Substitutions in a minibinder against a bacterial rhodanese-like protein

The target is a bacterial rhodanese-like domain-containing protein: MVVTSISRDEINSKLNKGEKIILVEALPKKYYDDMHLPGAINIPHDEVDRLAPQLLPDRSAEIIVYCASLPCPNSEIAAKRLMTLGYSNVKEYREGKQDWHEAGLPVVEQPR

The starting binder has 74 residues: SEDEEEEMIRGYARRFRERGISEREAREVARRFIEMERRMNREAGGRRRRRPWWMISPNELRRFIREVLRRLRQ

The two are predicted to dock like this:
Amino acid sequence: MVVTSISRDEINSKLNKGEKIILVEALPKKYYDDMHLPGAINIPHDEVDRLAPQLLPDRSAEIIVYCASLPCPNSEIAAKRLMTLGYSNVKEYREGKQDWHEAGLPVVEQPR
Amino acid sequence: SEDEEEEMIRGYARRFRERGISEREAREVARRFIEMERRMNREAGGRRRRRPWWMISPNELRRFIREVLRRLRQ
């Protein structure tokens, strides 16, 4: 099972055009709370089966899963689980929120 | 849990194998990377938000992998 990749610039382009996409952060809640992409929801990789039915009711929606950075496997794990559950339009942003943040794009951060 | 840790080890190892590292070595690199993350997480409270412990740079990752492999091959 191979997860289709999507780049930072493609995501940003879709957001700028007003395309309906769902950004999913596959990290534990405390890392999502620390920093995440604007509008992203949190589905930790080990909670997909439990949370996806509630949070992602449309199985045809365009879903983009990301985690921290390139070595992080959470997004691939979560994306594969979503595909197994019948989500038909799942992509992975492999470079993750590190890439997004370093490009100067806006993030939501929790104050210290 | 042990099952969650093993899933993460397999996931990281798969990422490291994409870099051409053997399966056996990739699992050990993965184990050490997870240990590093765990240690850094316990010491959280860094001075800069641009490079938190969970956002390793490509150069740092290459250096980490090279050092682990060097030790394994001695």

The site centres on a target loop running from Ala68 through Pro71 to Cys72, which leads into a helix at Pro73. The binder's first helix lies across this stretch, near the target's charged Glu76, Glu92 and Arg94. Its second helix and the following loop reach a patch formed by target Tyr31, Asp34 and Met35. Every structure and effect on binding described here comes from computation, not experiment. Each mutant is made from the best design so far, which I call the parent, and is compared with it.

We begin with p.Arg14Phe in the binder's first helix, where the arginine forms a salt bridge with target Glu76 and lies near target Lys80. The mutant is predicted to bind worse and is set aside. It has no reliable pose, but the lost bridge probably outweighs any relief from the neighbouring positive charge.

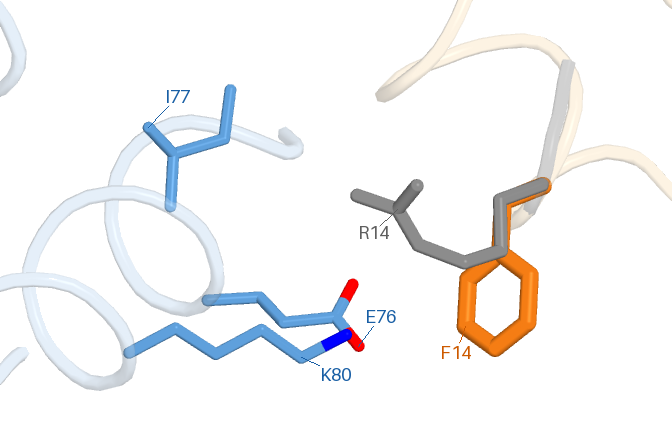
Binder p.Arg14Phe overlaid on the parent's pose, with the old side chain gray, the new one orange, and target Glu76, Ile77 and Lys80 blue. Each close-up shows one of several predicted models, with close polar atoms joined by dashes; the text goes by what most predictions agree on, which may be fewer bonds.

In the same helix, p.Tyr12Glu replaces a ring that rests against target Pro71 and Pro73. This is predicted to weaken binding, so the tyrosine stays. The glutamate cannot be placed with confidence. Aromatic rings stack well on prolines, and a flexible acid is presumably a poor replacement.

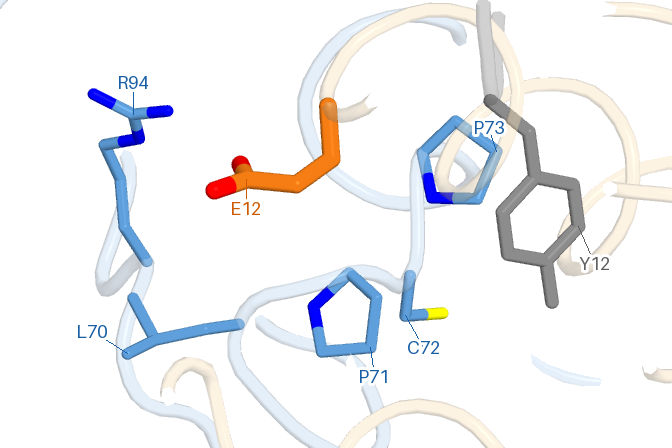
Binder p.Tyr12Glu overlaid on the parent's pose, with target Pro71, Cys72 and Pro73.

Binder Phe16, a turn further along, also touches target Pro71, and p.Phe16Trp enlarges its ring. The substitution is predicted to be deleterious and is dropped. The bound geometry is uncertain, though the result suggests that shape matters here as well as aromatic character.

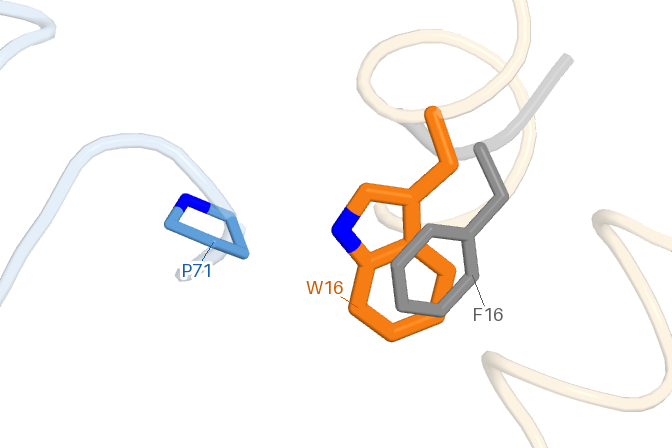
Binder p.Phe16Trp beside target Pro71.

In the second helix, p.Asn41Asp changes an amide that hydrogen bonds to target Tyr31. It is predicted to strengthen binding, and this mutant becomes the parent. The aspartate keeps the hydrogen bond, packs against that tyrosine and gains a salt bridge to target Lys30. Elsewhere, binder Tyr12 now touches target Cys72. The likely advantage is a complementary charge added with almost no change in shape.

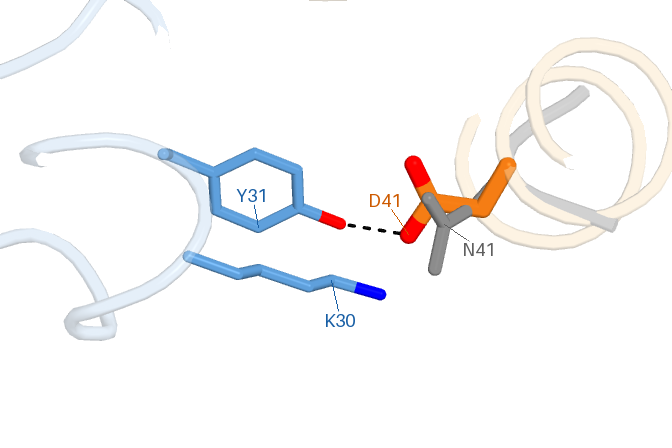
Binder p.Asn41Asp with target Lys30 and Tyr31.

Next, p.Arg14Glu reverses the charge paired with target Glu76, while p.Ser57Asp alters a binder loop residue that grazes target Gln98. Predicted binding is far worse, and neither is kept. No dependable pose emerges. Repulsion from target Glu76 is plausible, but I cannot separate the two substitutions.

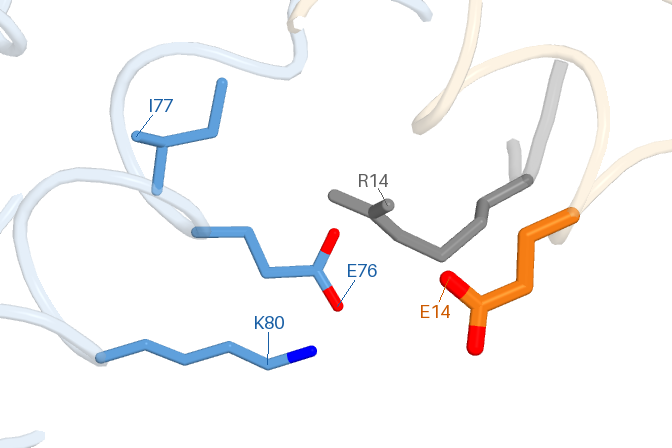
Binder p.Arg14Glu overlaid on the parent's pose, with target Glu76, Ile77 and Lys80.

The pair p.Phe16Met and p.Arg49Gln replaces a ring on target Pro71 and a loop arginine in marginal contact with target Arg112. Together they are predicted to be strongly deleterious, so the parent stands. The modelled complex is unreliable. A flexible methionine may cover the proline less well than phenylalanine does, although the loop change could contribute.

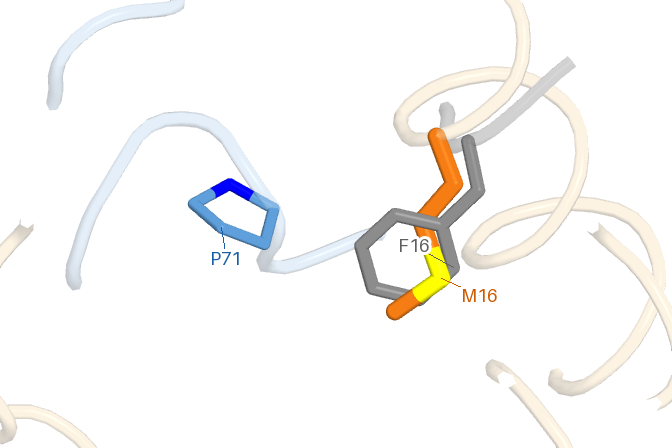
Binder p.Phe16Met beside target Pro71.

In the binder's loop, p.Trp53His shrinks a side chain that contacts target Leu27, Tyr31 and Ala68 and hydrogen bonds to that tyrosine. This mutant is predicted to bind worse and is discarded. Histidine retains the bond and the packing with target Tyr31 but no longer reaches the leucine or alanine, and binder Asp41 stops packing against the tyrosine. Binder Trp54 gains a backbone hydrogen bond with target Ser69, and binder Met55 settles against target Met35 and Gln98. These gains apparently do not make up for the indole's broad nonpolar surface.

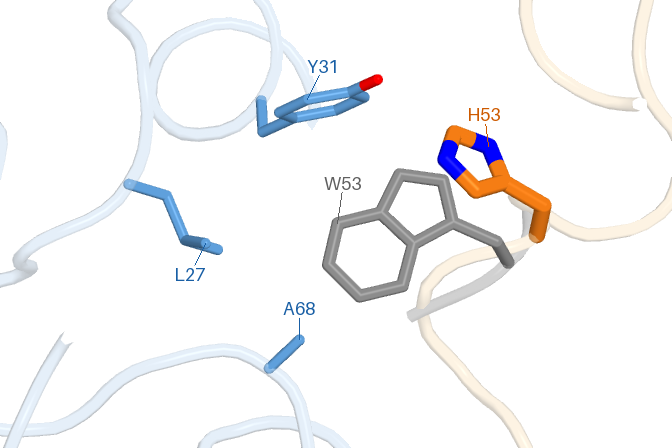
Binder p.Trp53His with target Leu27, Tyr31 and Ala68.

With p.Tyr12Phe and p.Pro52Gln, the ring over target Pro71, Cys72 and Pro73 loses its hydroxyl, and the binder's loop loses a proline that has no persistent target contact. The combination is predicted to weaken binding greatly and is not retained. Without a trustworthy pose, the cause stays open: the hydroxyl may matter, or the proline may help shape the loop.

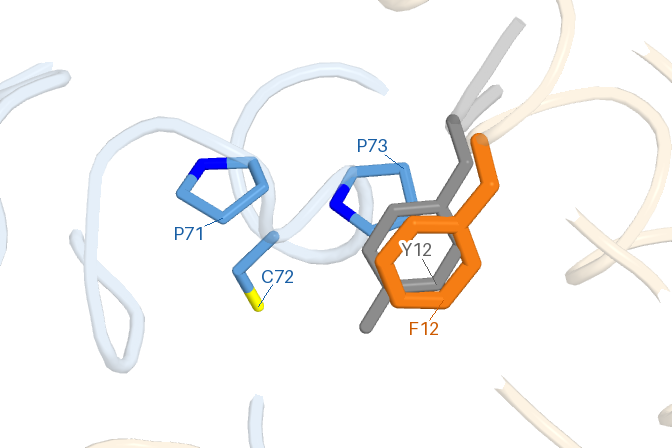
Binder p.Tyr12Phe with target Pro71, Cys72 and Pro73.

Another mutant combines p.Arg49Gln and p.Pro52Arg, at loop positions that offer little beyond the old arginine's brush with target Arg112. It is predicted to be about neutral, and the parent is unchanged. Binder Gln49 finds no lasting partner, while Arg52 lies against target Asp34 and Met35 and forms salt bridges with target Asp34 and Glu109. However, binder Trp53 loses target Leu27 and Ala68, which may cancel the gain. That p.Arg49Gln is tolerated here also hints that p.Phe16Met was the costlier half of the earlier pair.

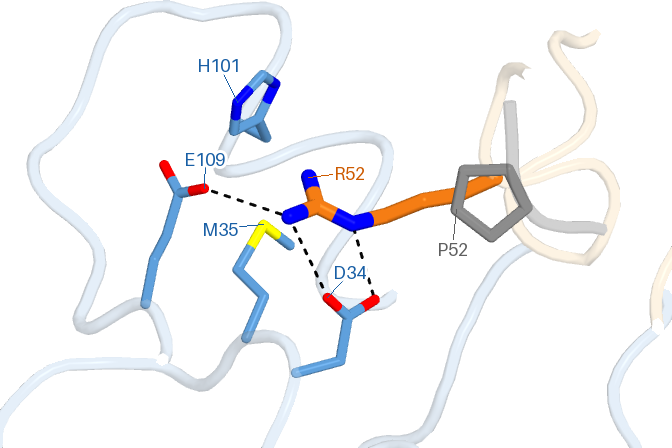
Binder p.Pro52Arg with target Asp34, Met35, His101 and Glu109.

Back in the first helix, p.Met8Ala trims a side chain touching target His45 and Pro73, and p.Tyr12His changes the ring on target Pro71, Cys72 and Pro73. The mutant is predicted to bind much worse and is dropped. Its placement is uncertain, but both substitutions reduce the nonpolar surface available around target Pro73, so either could be responsible.

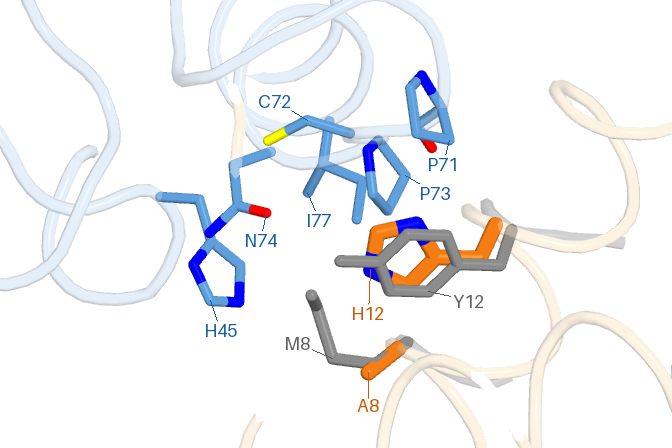
Binder p.Met8Ala and p.Tyr12His overlaid on the parent's pose, with target His45, Pro71, Cys72 and Pro73.

Now p.Arg14Val removes the partner of target Glu76, and p.Arg49Phe puts a ring at the glancing contact with target Arg112. A large loss of binding is predicted, and the parent stays. Neither new side chain can be located reliably. The pair does not isolate a cause, but every replacement of binder Arg14 has given up the positive charge and accompanied a predicted loss.

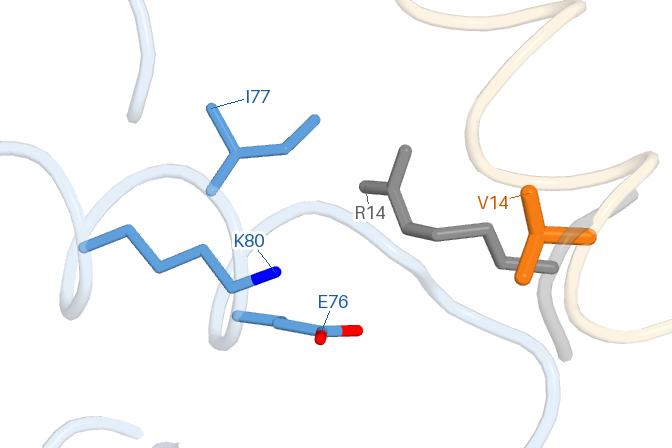
Binder p.Arg14Val with target Glu76, Ile77 and Lys80.

The substitutions p.Arg15Glu and p.Phe16Val alter neighbours that both touch target Pro71. The arginine also hydrogen bonds to the backbone of target Cys72 and bridges to target Glu92, close to target Arg94. This pair is predicted to be highly deleterious and is rejected. There is no convincing pose, but an acid would probably repel target Glu92, and valine is both shorter than phenylalanine and less suited to a helix.

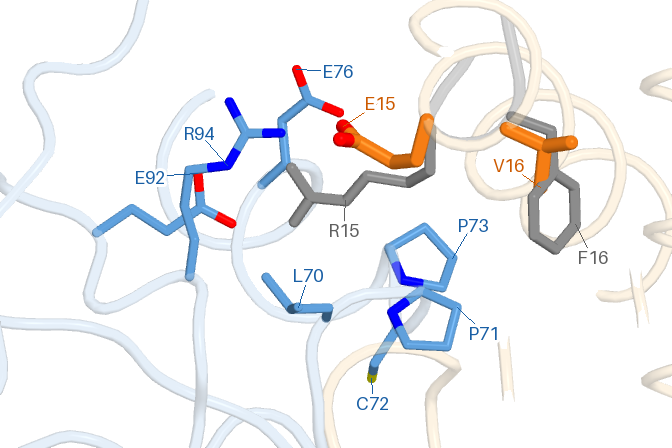
Binder p.Arg15Glu and p.Phe16Val overlaid on the parent's pose, with target Pro71, Cys72, Glu92 and Arg94.

From the second and third helices, binder Phe33 and Leu61 also close on target Pro71. Changing both, with p.Phe33Asp and p.Leu61Asp, is predicted to weaken binding severely, so neither goes forward. The complex is poorly defined. Burying carboxylates against a proline should be costly, and they might also disturb the packing of the binder's own helices.

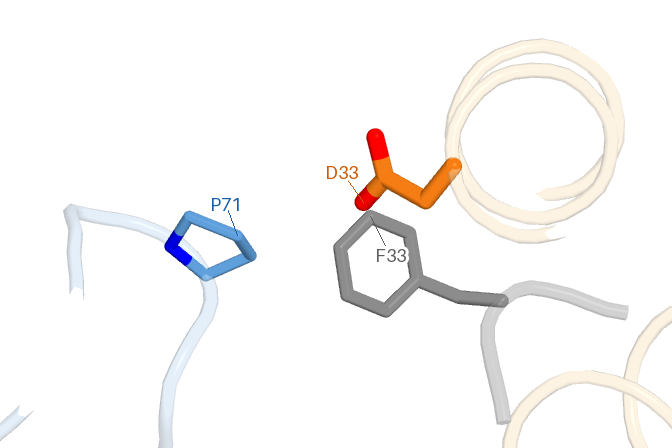
Binder p.Phe33Asp overlaid on the parent's pose, with target Pro71.

On its own, p.Tyr12Asp puts a short acid in place of the ring covering target Pro71, Cys72 and Pro73. The mutant is predicted to bind far worse, and tyrosine is retained. Although the geometry is unresolved, the result agrees with the glutamate mutant in suggesting that this surface prefers a broad ring to a negative charge.

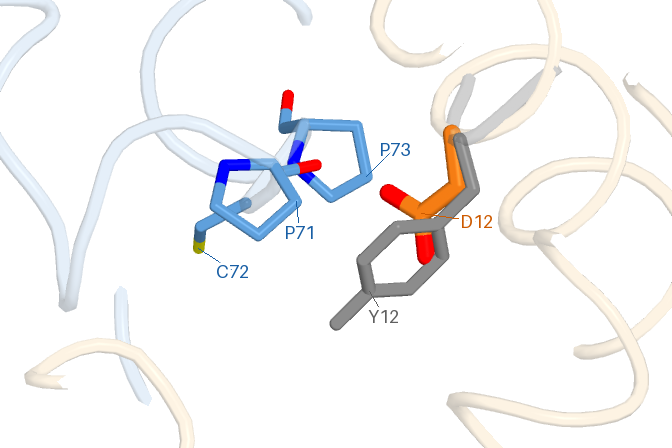
Binder p.Tyr12Asp overlaid on the parent's pose, with target Pro71, Cys72 and Pro73.

The loop substitution p.Ile56His changes a residue that only skims target Ser69 and Gln98 in the parent. It is predicted to be strongly deleterious and is left behind. No clear pose results, and such light contacts do not explain so large an effect. Perhaps the isoleucine supports the loop that presents binder Trp53 and Trp54.

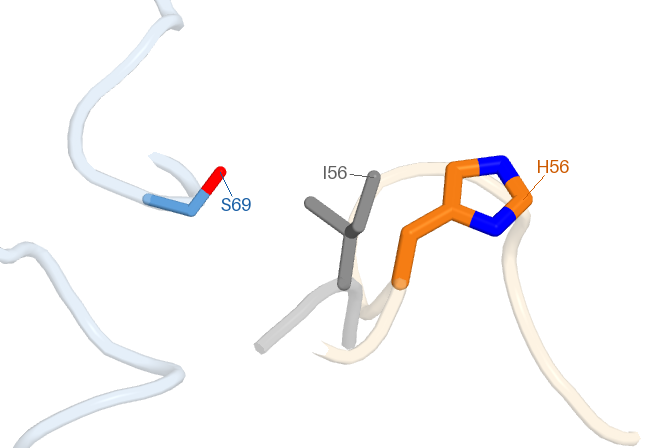
Binder p.Ile56His beside target Ser69.

Next come p.Arg10Glu, at a first-helix position with no stable target contact, and p.Ser57Thr, where the serine lightly touches target Gln98. The pair is predicted to be beneficial, and both enter the parent. Binder Glu10 still has no regular partner, Thr57 just reaches target Gln98 and Glu102, and binder Glu18 now lies near the like charge of target Glu76. These contacts do not account for the gain, and neither substitution can be credited alone.

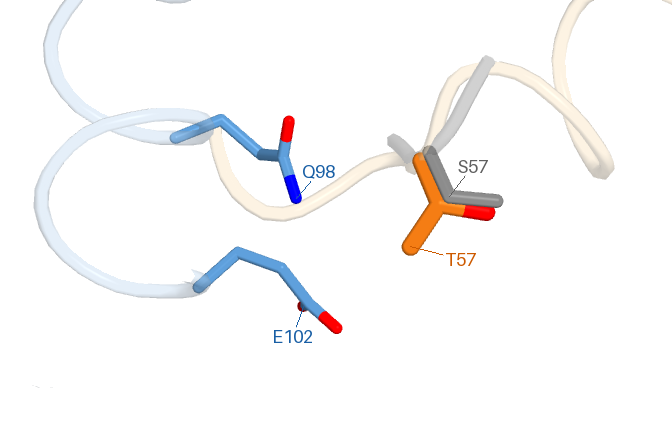
Binder p.Ser57Thr with target Gln98 and Glu102.

The mutant with p.Arg19Met and p.Phe33Tyr replaces a first-helix arginine that lacks a consistent target contact and adds a hydroxyl to a ring on target Pro71. It is predicted to bind better and becomes the parent. Binder Met19 packs against target Leu70 and Pro71, and Tyr33 keeps its contact with the proline, although binder Met8 loses one with target Asn74. Wider nonpolar cover of the target loop is an attractive explanation, but the tyrosine's share is unknown.

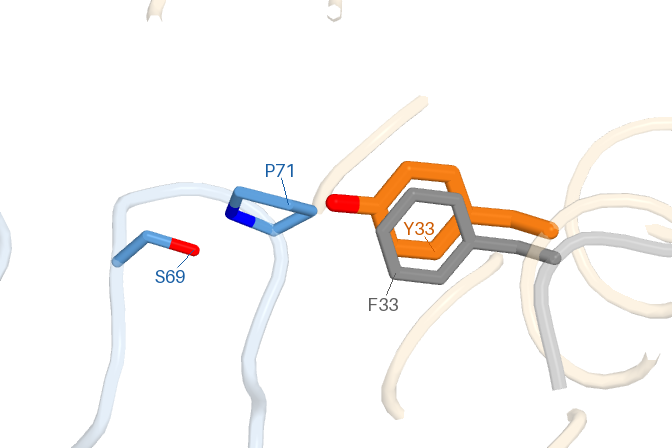
Binder p.Phe33Tyr with target Ser69 and Pro71.

With p.Arg15Met and p.Arg49Ala, the binder gives up one arginine that engages target Pro71, Cys72 and Glu92, and another that now rests against target Arg112. Binding is predicted to be much weaker, and the parent is kept. The pose is indeterminate. Methionine can supply neither the salt bridge nor the hydrogen bond to the target backbone, which is a likely cause, though the lost loop contact may add to it.

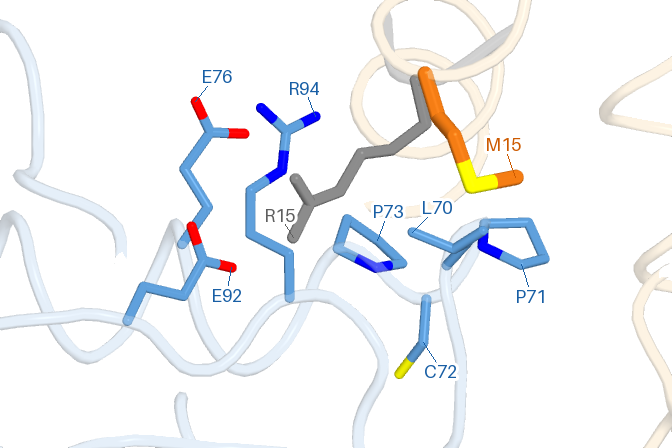
Binder p.Arg15Met overlaid on the parent's pose, with target Pro71, Cys72, Glu92 and Arg94.

The best design carries p.Arg10Glu, p.Arg19Met, p.Phe33Tyr, p.Asn41Asp and p.Ser57Thr. Its interface is modelled with confidence, and it is predicted to bind far better than the starting binder. Its sequence is: SEDEEEEMIEGYARRFREMGISEREAREVARRYIEMERRMDREAGGRRRRRPWWMITPNELRRFIREVLRRLRQ

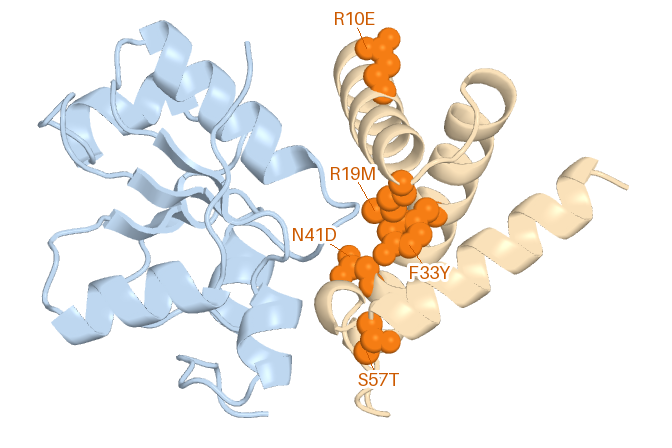
The whole final complex, with the target pale blue, the binder pale orange and the side chains that differ from the start as orange spheres.

The predictions favor a binder that surrounds target Pro71 and its neighbours with well-fitted aromatic and nonpolar side chains: tyrosine at binder position 12, phenylalanine at 16, methionine at 19 together with tyrosine at 33, and leucine at 61, with Met8 covering target Pro73. Around this centre they favor matched charges, with binder Arg14 facing target Glu76, binder Arg15 engaging target Glu92 and the Cys72 backbone, and binder Asp41 meeting target Lys30 and Tyr31. In the binder's loop they prefer a large ring at 53 that spans target Leu27, Tyr31 and Ala68, and isoleucine over histidine at 56. Binder Trp54 also makes broad contact, but is never varied.

The predictions argue against acids facing the target's prolines, removing the positive charges at binder positions 14 and 15, resizing the ring at 16 and shrinking the one at 53, though some of this rests on paired substitutions. They favor new salt bridges where the existing packing survives the change.